The target is an AraC family transcriptional regulator from Cytophagales, or possibly a single domain of it.

Target sequence: MKLLSITDFKDYSFDKKCDVVTIYSNYIMHREFPNGKAYLYHTGSFFIEVLYSSLHRKIQTINAFDDVRMLAPYAETVSLADLNF

Its binding site is largely hydrophobic and runs from a set of strands, across helices, to the C-terminal tail. The binder is a helical protein of 92 residues.

Starting design: MTIEQILVFGGPLLDQVFKDKDPEKLKEEFKILIAFIIGLASKKSGISKEEVKEAFFDFLEERRDEYVEKLREYGNDDGIDFLEEFLESKKQ

Backbone model:
Amino acid sequence: MKLLSITDFKDYSFDKKCDVVTIYSNYIMHREFPNGKAYLYHTGSFFIEVLYSSLHRKIQTINAFDDVRMLAPYAETVSLADLNF
Amino acid sequence: MTIEQILVFGGPLLDQVFKDKDPEKLKEEFKILIAFIIGLASKKSGISKEEVKEAFFDFLEERRDEYVEKLREYGNDDGIDFLEEFLESKKQ
Repeated sequence: MKLLSITDFKDYSFDKKCDVVTIYSNYIMHREFPNGKAYLYHTGSFFIEVLYSSLHRKIQTINAFDDVRMLAPYAETVSLADLNF
Repeated sequence: MTIEQILVFGGPLLDQVFKDKDPEKLKEEFKILIAFIIGLASKKSGISKEEVKEAFFDFLEERRDEYVEKLREYGNDDGIDFLEEFLESKKQ
């Protein structure tokens, strides 16, 4: 079966994006910020980031990315100095 | 999830990074990716970051020839130099 493309996902309705997160992706981790949390998932071909606002008590945004540099906020739990490249 | 499973998860992401022929961008992507993978593996397994780093180095070393061949197919000579320099720097 063909993997879901990031381009198709970006055109989905909010409800369909939620179905993909719930049914067709795996939770990886989350990160916190002052008024919310970002939950990171992976579908097997791209990442999905669910931004939850504790201030508004709702999901604000469901983003998708395949650019590895977008992982930087999640990598901050590991000191880059310890990796010494 | 085991350390090996997390490292196998990172393989396709590494392949994506190695397609980038801009050496500055490749280096940035590589650093972010391995920080993410090592942090995730350490957190999920409970194993120290130092031990996970060692496992990651072994993972790459075992696949060195495979990645060098892919980098040649991509025409990414700077990527080959980077990968070999990285692996040599970690042999201590």

Binder helix 1 lies against target His42, Phe47 and Val68. Helix 2 crosses the middle of the site, around target Leu71 and Val78, while helices 3 and 4 reach the target's tail, Asp82 to Phe85. Every effect on binding described here, like every structure, is computed rather than measured. Each round mutates the best design so far, called the reference.

Round 1 makes K31L and K49L, and the result is a better predicted binder. The lysines rested against target Phe85 and Val78, respectively. Binder Leu31 now only grazes target Leu80 and Leu83, and binder Leu49 brushes target Thr77 and Val78, while binder Lys53 loses its hold on the tail. These sparser contacts do not explain the gain, though removing charge beside a nonpolar surface may help. Both mutations enter the reference.

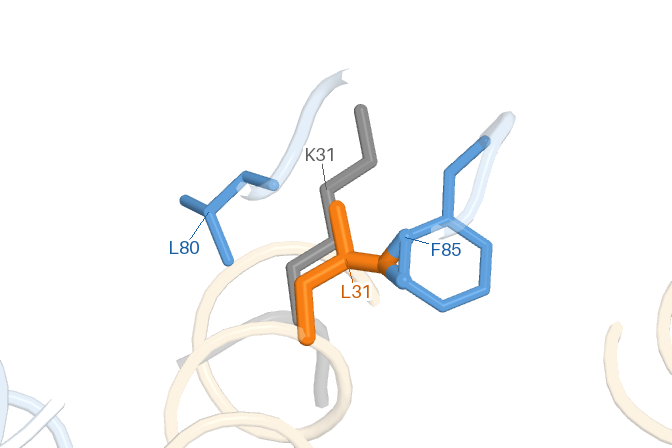
K31L near target Leu80 and Phe85, with the old side chain in gray, the new one in orange and target residues in blue. These views use one predicted model apiece and draw its polar contacts as dashes; the text goes by what most predictions agree on, which may be fewer bonds.

Round 2, V17I with I34V, is predicted to be harmless but no improvement, so the reference stays. Binder position 17 still meets target Val68, and position 34 still meets target Leu83. Both contacts seem to tolerate a difference of one carbon.

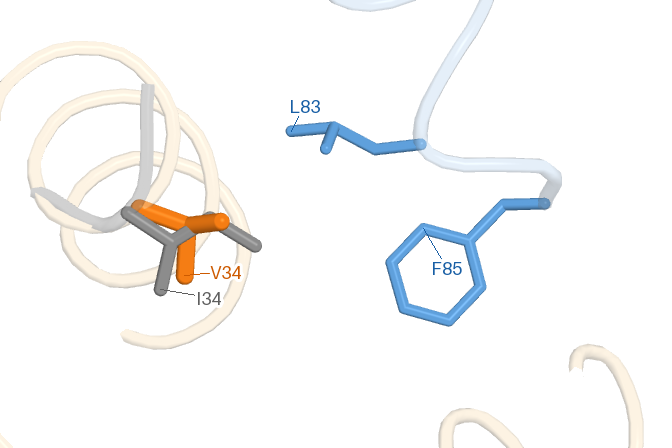
I34V beside target Leu83 and Phe85.

In round 3, A35L underperforms in silico and is dropped. Binder Ala35 touched target Val78, and leucine also reaches target Leu80 and Leu83. However, binder Ile38 leaves target Val78, and binder Lys90 loses its hydrogen bond to the backbone of target Leu83. Although other contacts form, the extra bulk may shift how the helices sit.

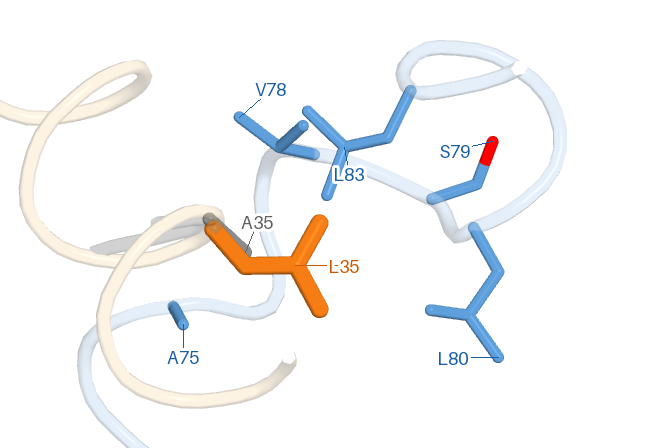
A35L among target Ala75, Val78, Leu80 and Leu83.

Round 4 combines I32E and L40I, for a large predicted loss. Binder Ile32 nestled among target Arg69, Leu71 and Ala72, and binder Leu40 lay on target Ile28 and Met29. The variant cannot be placed reliably on the target and is discarded. Burying a charge at position 32 is a plausible cause, but the two mutations are not separated.

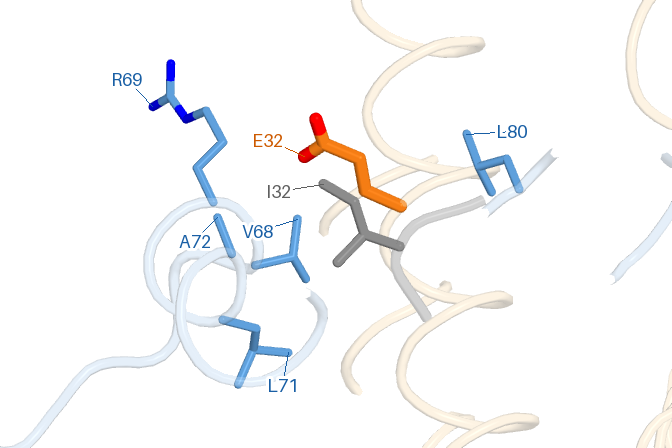
I32E with target Val68, Arg69, Leu71 and Ala72.

Round 5 tries I34Y, which outperforms the reference in silico and is carried forward. Tyrosine keeps the contact that isoleucine made with target Leu83. Around it, binder Ala35 gains that same partner, binder Leu49 reaches target Asp82, and binder Lys53 recovers a hydrogen bond to the backbone of that aspartate. The broad ring may help settle the tail against the binder.

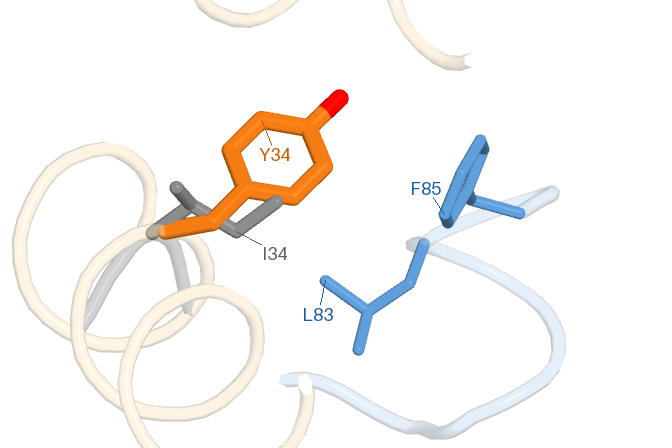
I34Y beside target Leu83 and Phe85.

E29Q, in round 6, is about neutral in the calculation and is not kept. Glutamine removes a negative charge near target Asp67 and still leans on target Arg69. That arginine, however, loses its contact with binder Lys25 and its salt bridge to binder Glu28, perhaps offsetting the relief.

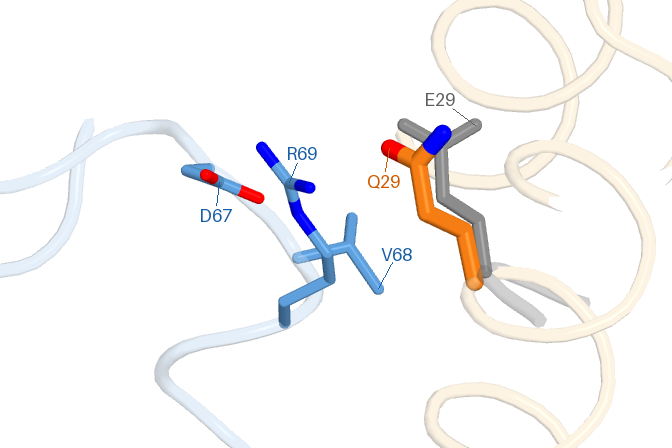
E29Q near target Asp67, Val68 and Arg69.

Round 7 pairs E28D with E85L and brings no clear predicted change, leaving the reference in place. The shorter binder Asp28 gives up the salt bridge and scarcely reaches target Arg69. Binder position 85 goes from skimming target Phe85 to having no consistent partner. Neither original contact appears to contribute much.

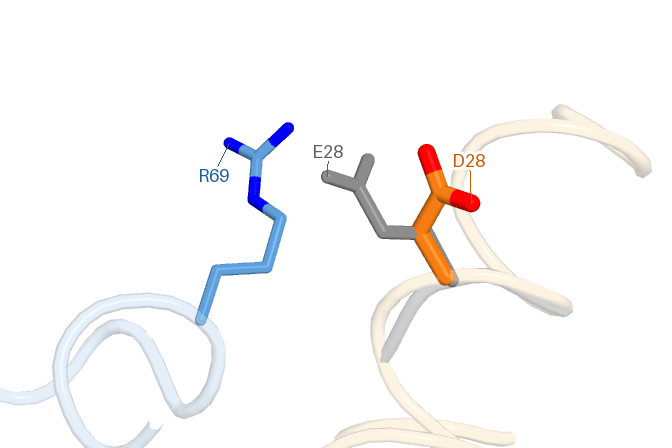
E28D next to target Arg69.

With K53V and F86V, round 8 yields a much poorer predicted binder, which is set aside. Valine cannot replace the side-chain hydrogen bond from binder Lys53 to the backbone of target Asp82. Binder Val86 still touches target Phe85, but has no aromatic ring to offer it. Either change could loosen the tail, even though binder Phe30 and Tyr34 now meet target Phe85.

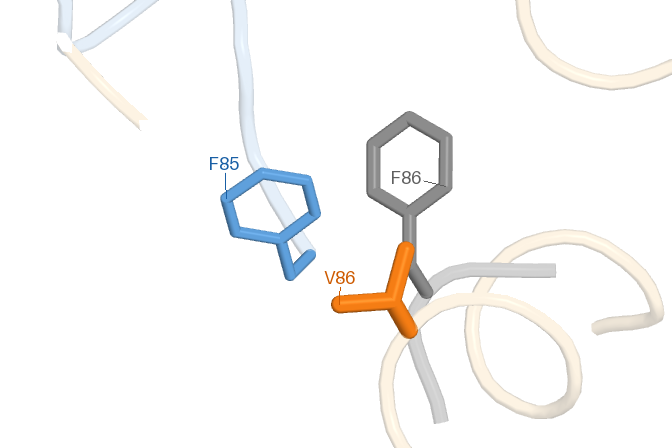
F86V next to target Phe85.

Round 9 introduces E28Y and L33P, a pair strongly disfavored by the calculation and not retained. Binder Glu28 paired with target Arg69, and binder Leu33 covered target Val68, but no dependable complex emerges for the variant. Proline lacks the backbone NH that a helix needs, so disruption of helix 2 is a reasonable guess.

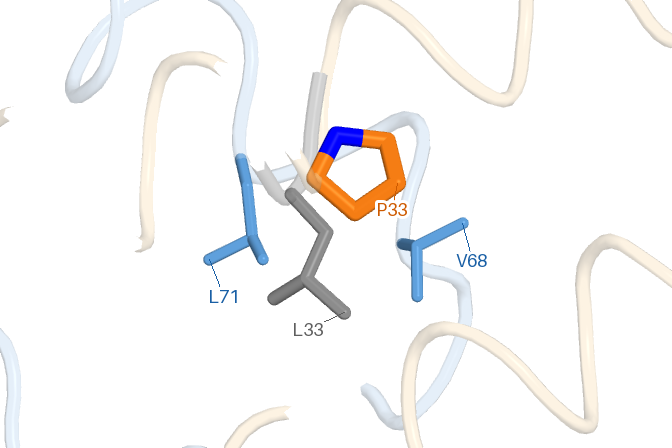
L33P near target Val68 and Leu71.

Round 10, I32D with I38K, is predicted to be very harmful and is rejected. Charges replace two hydrophobic side chains, one facing target Arg69, Leu71 and Ala72 and the other target Val78. The variant's placement is uncertain, but stripping water from charged groups to cover these surfaces would probably be costly.

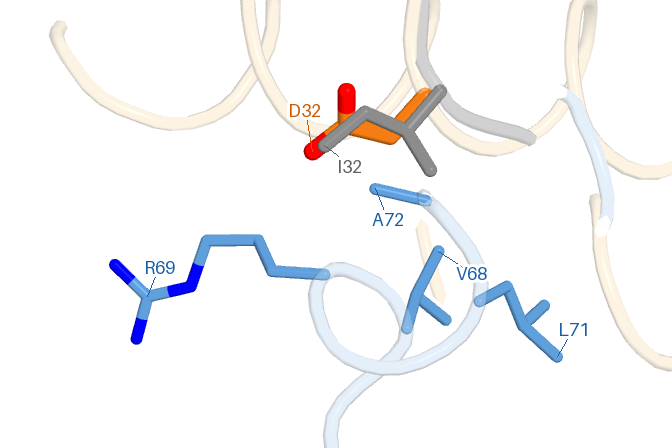
I32D, laid onto the earlier design's pose, with target Val68, Arg69, Leu71 and Ala72.

In round 11, L13M and A35N together underperform badly in silico, and neither is kept. Binder Met13 holds on to target Phe47 and adds target Leu71. Where binder Ala35 fitted against target Val78 and Leu83, asparagine only skims target Ala75, Val78 and Ser79. A larger, polar group may suit this close approach poorly, though methionine could share the blame.

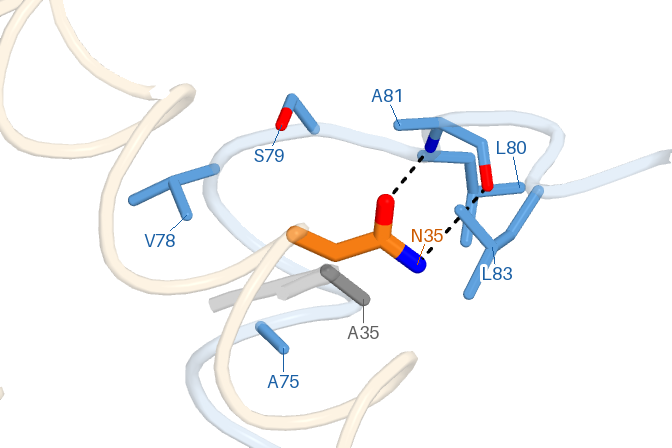
A35N among target Ala75, Val78, Ser79 and Leu83.

Round 12 makes Y34R and K43T, with a steep predicted loss that leaves the reference unchanged. Binder Arg34 stays on target Leu83 and even hydrogen-bonds to its backbone, while position 43, formerly free, grazes target Val78. Yet binder Ala35 and Ile38 both leave that valine, and binder Lys44 loses its bond to the backbone of target Ile28. One new hydrogen bond apparently cannot make up for these losses.

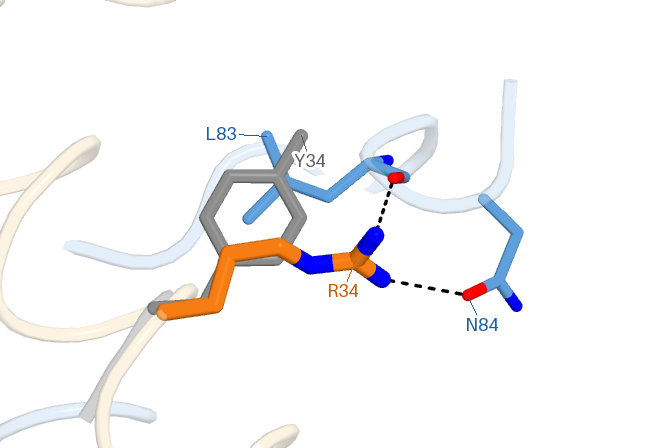
Y34R beside target Leu83 and Asn84.

Round 13 tests F36I alone, giving a far poorer predicted binder that is discarded. Binder Phe36 spanned target Met29 and Leu40 on the strands and target Leu71 and Tyr74 on the helical side. Isoleucine reaches only target Leu71, Tyr74 and Ala75. The ring seems necessary to bridge the two parts of the site.

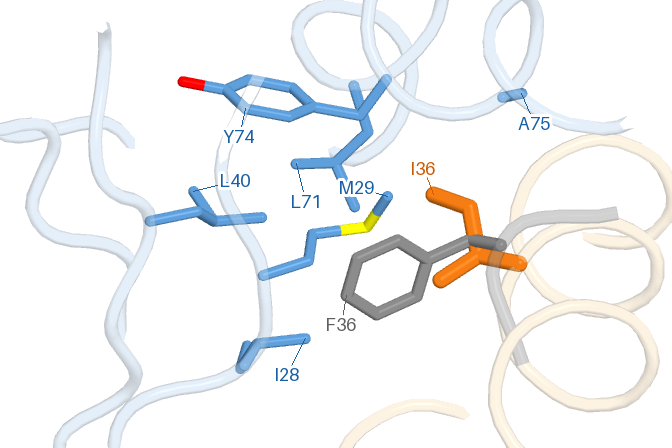
F36I among target Met29, Leu40, Leu71, Tyr74 and Ala75.

K27Y and K90R, in round 14, produce a predicted gain and join the reference. Binder Lys27 had no lasting partner, whereas Tyr27 lies against target Phe85. Binder Arg90 loses the bond that lysine made to the backbone of target Leu83, and the salt bridge from binder Glu28 to target Arg69 also goes. The new aromatic contact may outweigh these losses, but neither mutation is tested alone.

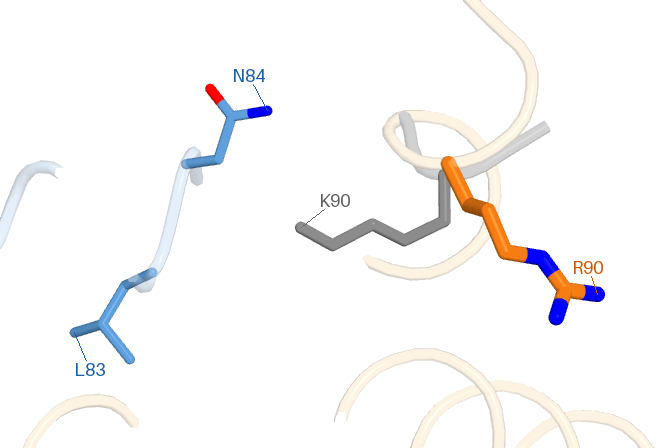
K90R near target Leu83 and Asn84.

Round 15 brings I32Y and L40Y, which the calculation heavily disfavors, so both are dropped. The old side chains fitted against target Arg69, Leu71 and Ala72 and against target Ile28 and Met29, respectively. With no trustworthy arrangement for the variant, one can only suspect that tyrosine is too bulky or too polar for at least one spot.

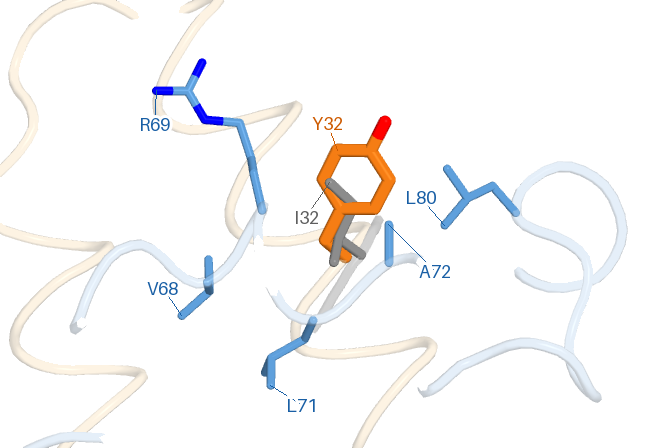
I32Y with target Val68, Arg69, Leu71 and Ala72.

Round 16 applies A35L to the current reference, where it is predicted to be very harmful and is not adopted. Alanine sat snugly on target Val78 and Leu83, but leucine makes only glancing contact with target Ala75 and Val78. Binder Leu31 and Tyr34 come off target Leu83, and binder Ile38 off target Val78. As in round 3, a larger side chain seems to displace its neighbors.

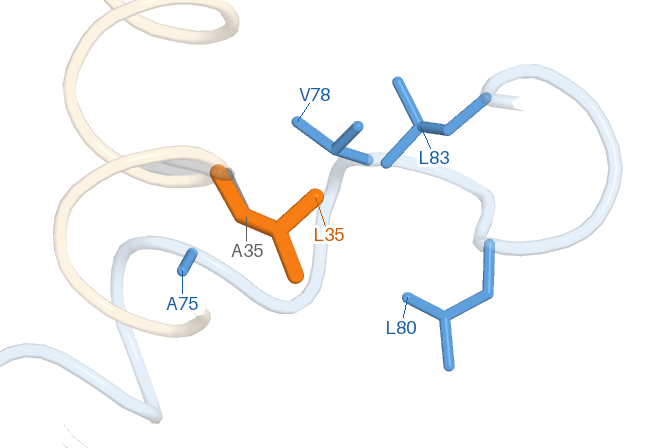
A35L with target Ala75, Val78, Leu80 and Leu83.

In round 17, K53L causes a large predicted loss, so lysine stays. The hydrogen bond to the backbone of target Asp82 disappears, as do the contacts of binder Leu31, Ile38 and Phe82 with target Leu83, Val78 and Phe85, respectively. This single mutation suggests that the lysine pins the tail where other side chains can close around it.

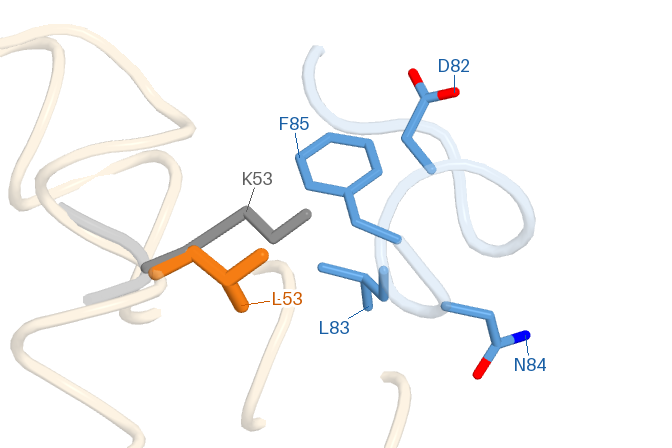
K53L near target Asp82, Leu83, Asn84 and Phe85.

Round 18 combines L13Q and Y27E, which underperform severely in silico and are left behind. Binder Gln13 keeps target Phe47, adds target Val68 and hydrogen-bonds to target His42, but binder Gln16 loses its bond to the backbone of target Asp66. Binder Glu27 abandons the tyrosine's contact with target Phe85. Added polarity at either hydrophobic patch could be responsible.

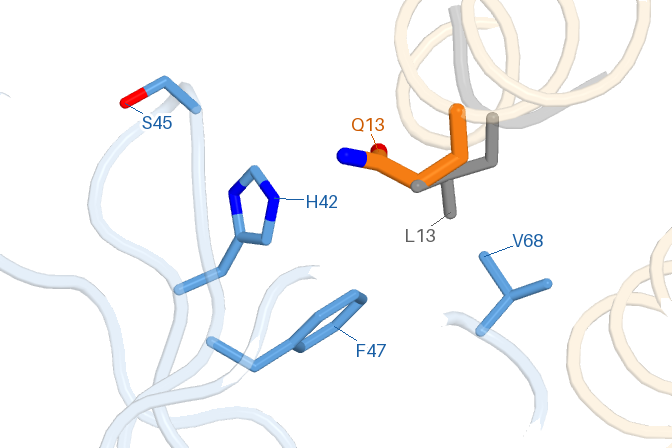
L13Q among target His42, Ser45, Phe47 and Val68.

Round 19, F9L with K53A, gives a much poorer predicted binder, and the reference stands. Binder Phe9 touched target His42 and Phe47, while leucine retains only the histidine. Binder Ala53 cannot bond to target Asp82, and binder Ala35 and Phe82 lose tail contacts. This agrees with the other replacements of binder Lys53, though F9L may also contribute.

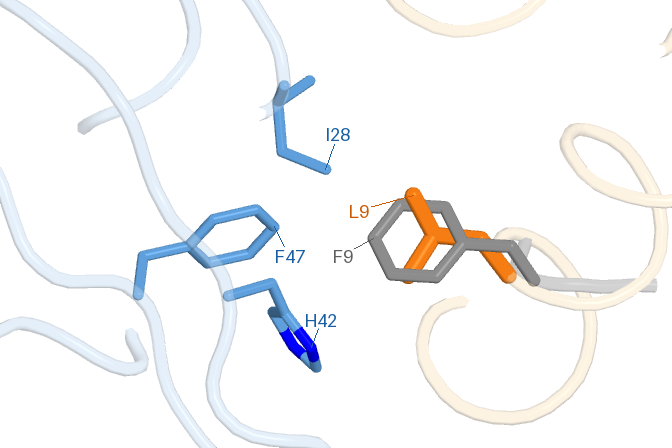
F9L near target Ile28, His42 and Phe47.

The best design overall is the one from round 14. It carries K27Y, K31L, I34Y, K49L and K90R, has a confidently modelled interface, and is a far better predicted binder than the start.

Final design: MTIEQILVFGGPLLDQVFKDKDPEKLYEEFLILYAFIIGLASKKSGISLEEVKEAFFDFLEERRDEYVEKLREYGNDDGIDFLEEFLESRKQ

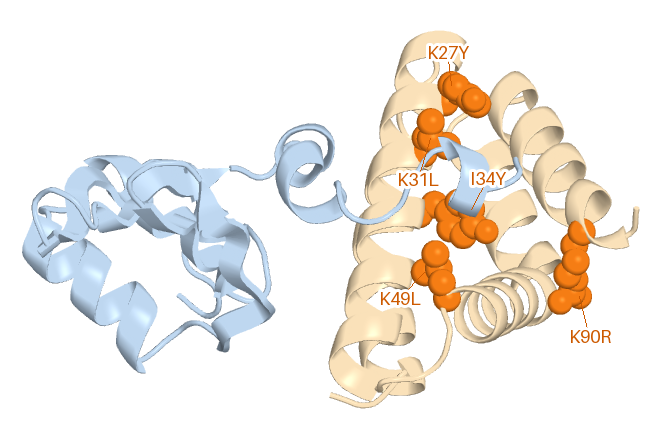
The whole final complex, with the target in pale blue, the binder in pale orange and side chains that differ from the start as orange spheres.

Against this target, the predictions favor a hydrophobic face on binder helix 2 with carefully matched sizes. That means an aromatic ring at position 36 to bridge the target's strands and helices, an aliphatic side chain at 32 against target Leu71 and Ala72, and a small alanine at 35 beside target Val78. Binder Phe9, Leu13, Leu33, Ile38 and Leu40 extend this nonpolar surface, although they are mutated only in pairs.

At the target's tail, the calculations favor binder Lys53 as a hydrogen-bond donor to the backbone of target Asp82, and binder Tyr34 against target Leu83. Binder Tyr27, facing target Phe85, and binder Leu31 and Leu49 are supported only as parts of paired changes. Binder positions 17, 28 and 29 appear to tolerate conservative swaps. The changes to avoid are extra bulk at binder position 35, loss of the ring at 36, a nonpolar residue at 53 and, judging from paired mutations, charge or tyrosine at 32 and proline within helix 2.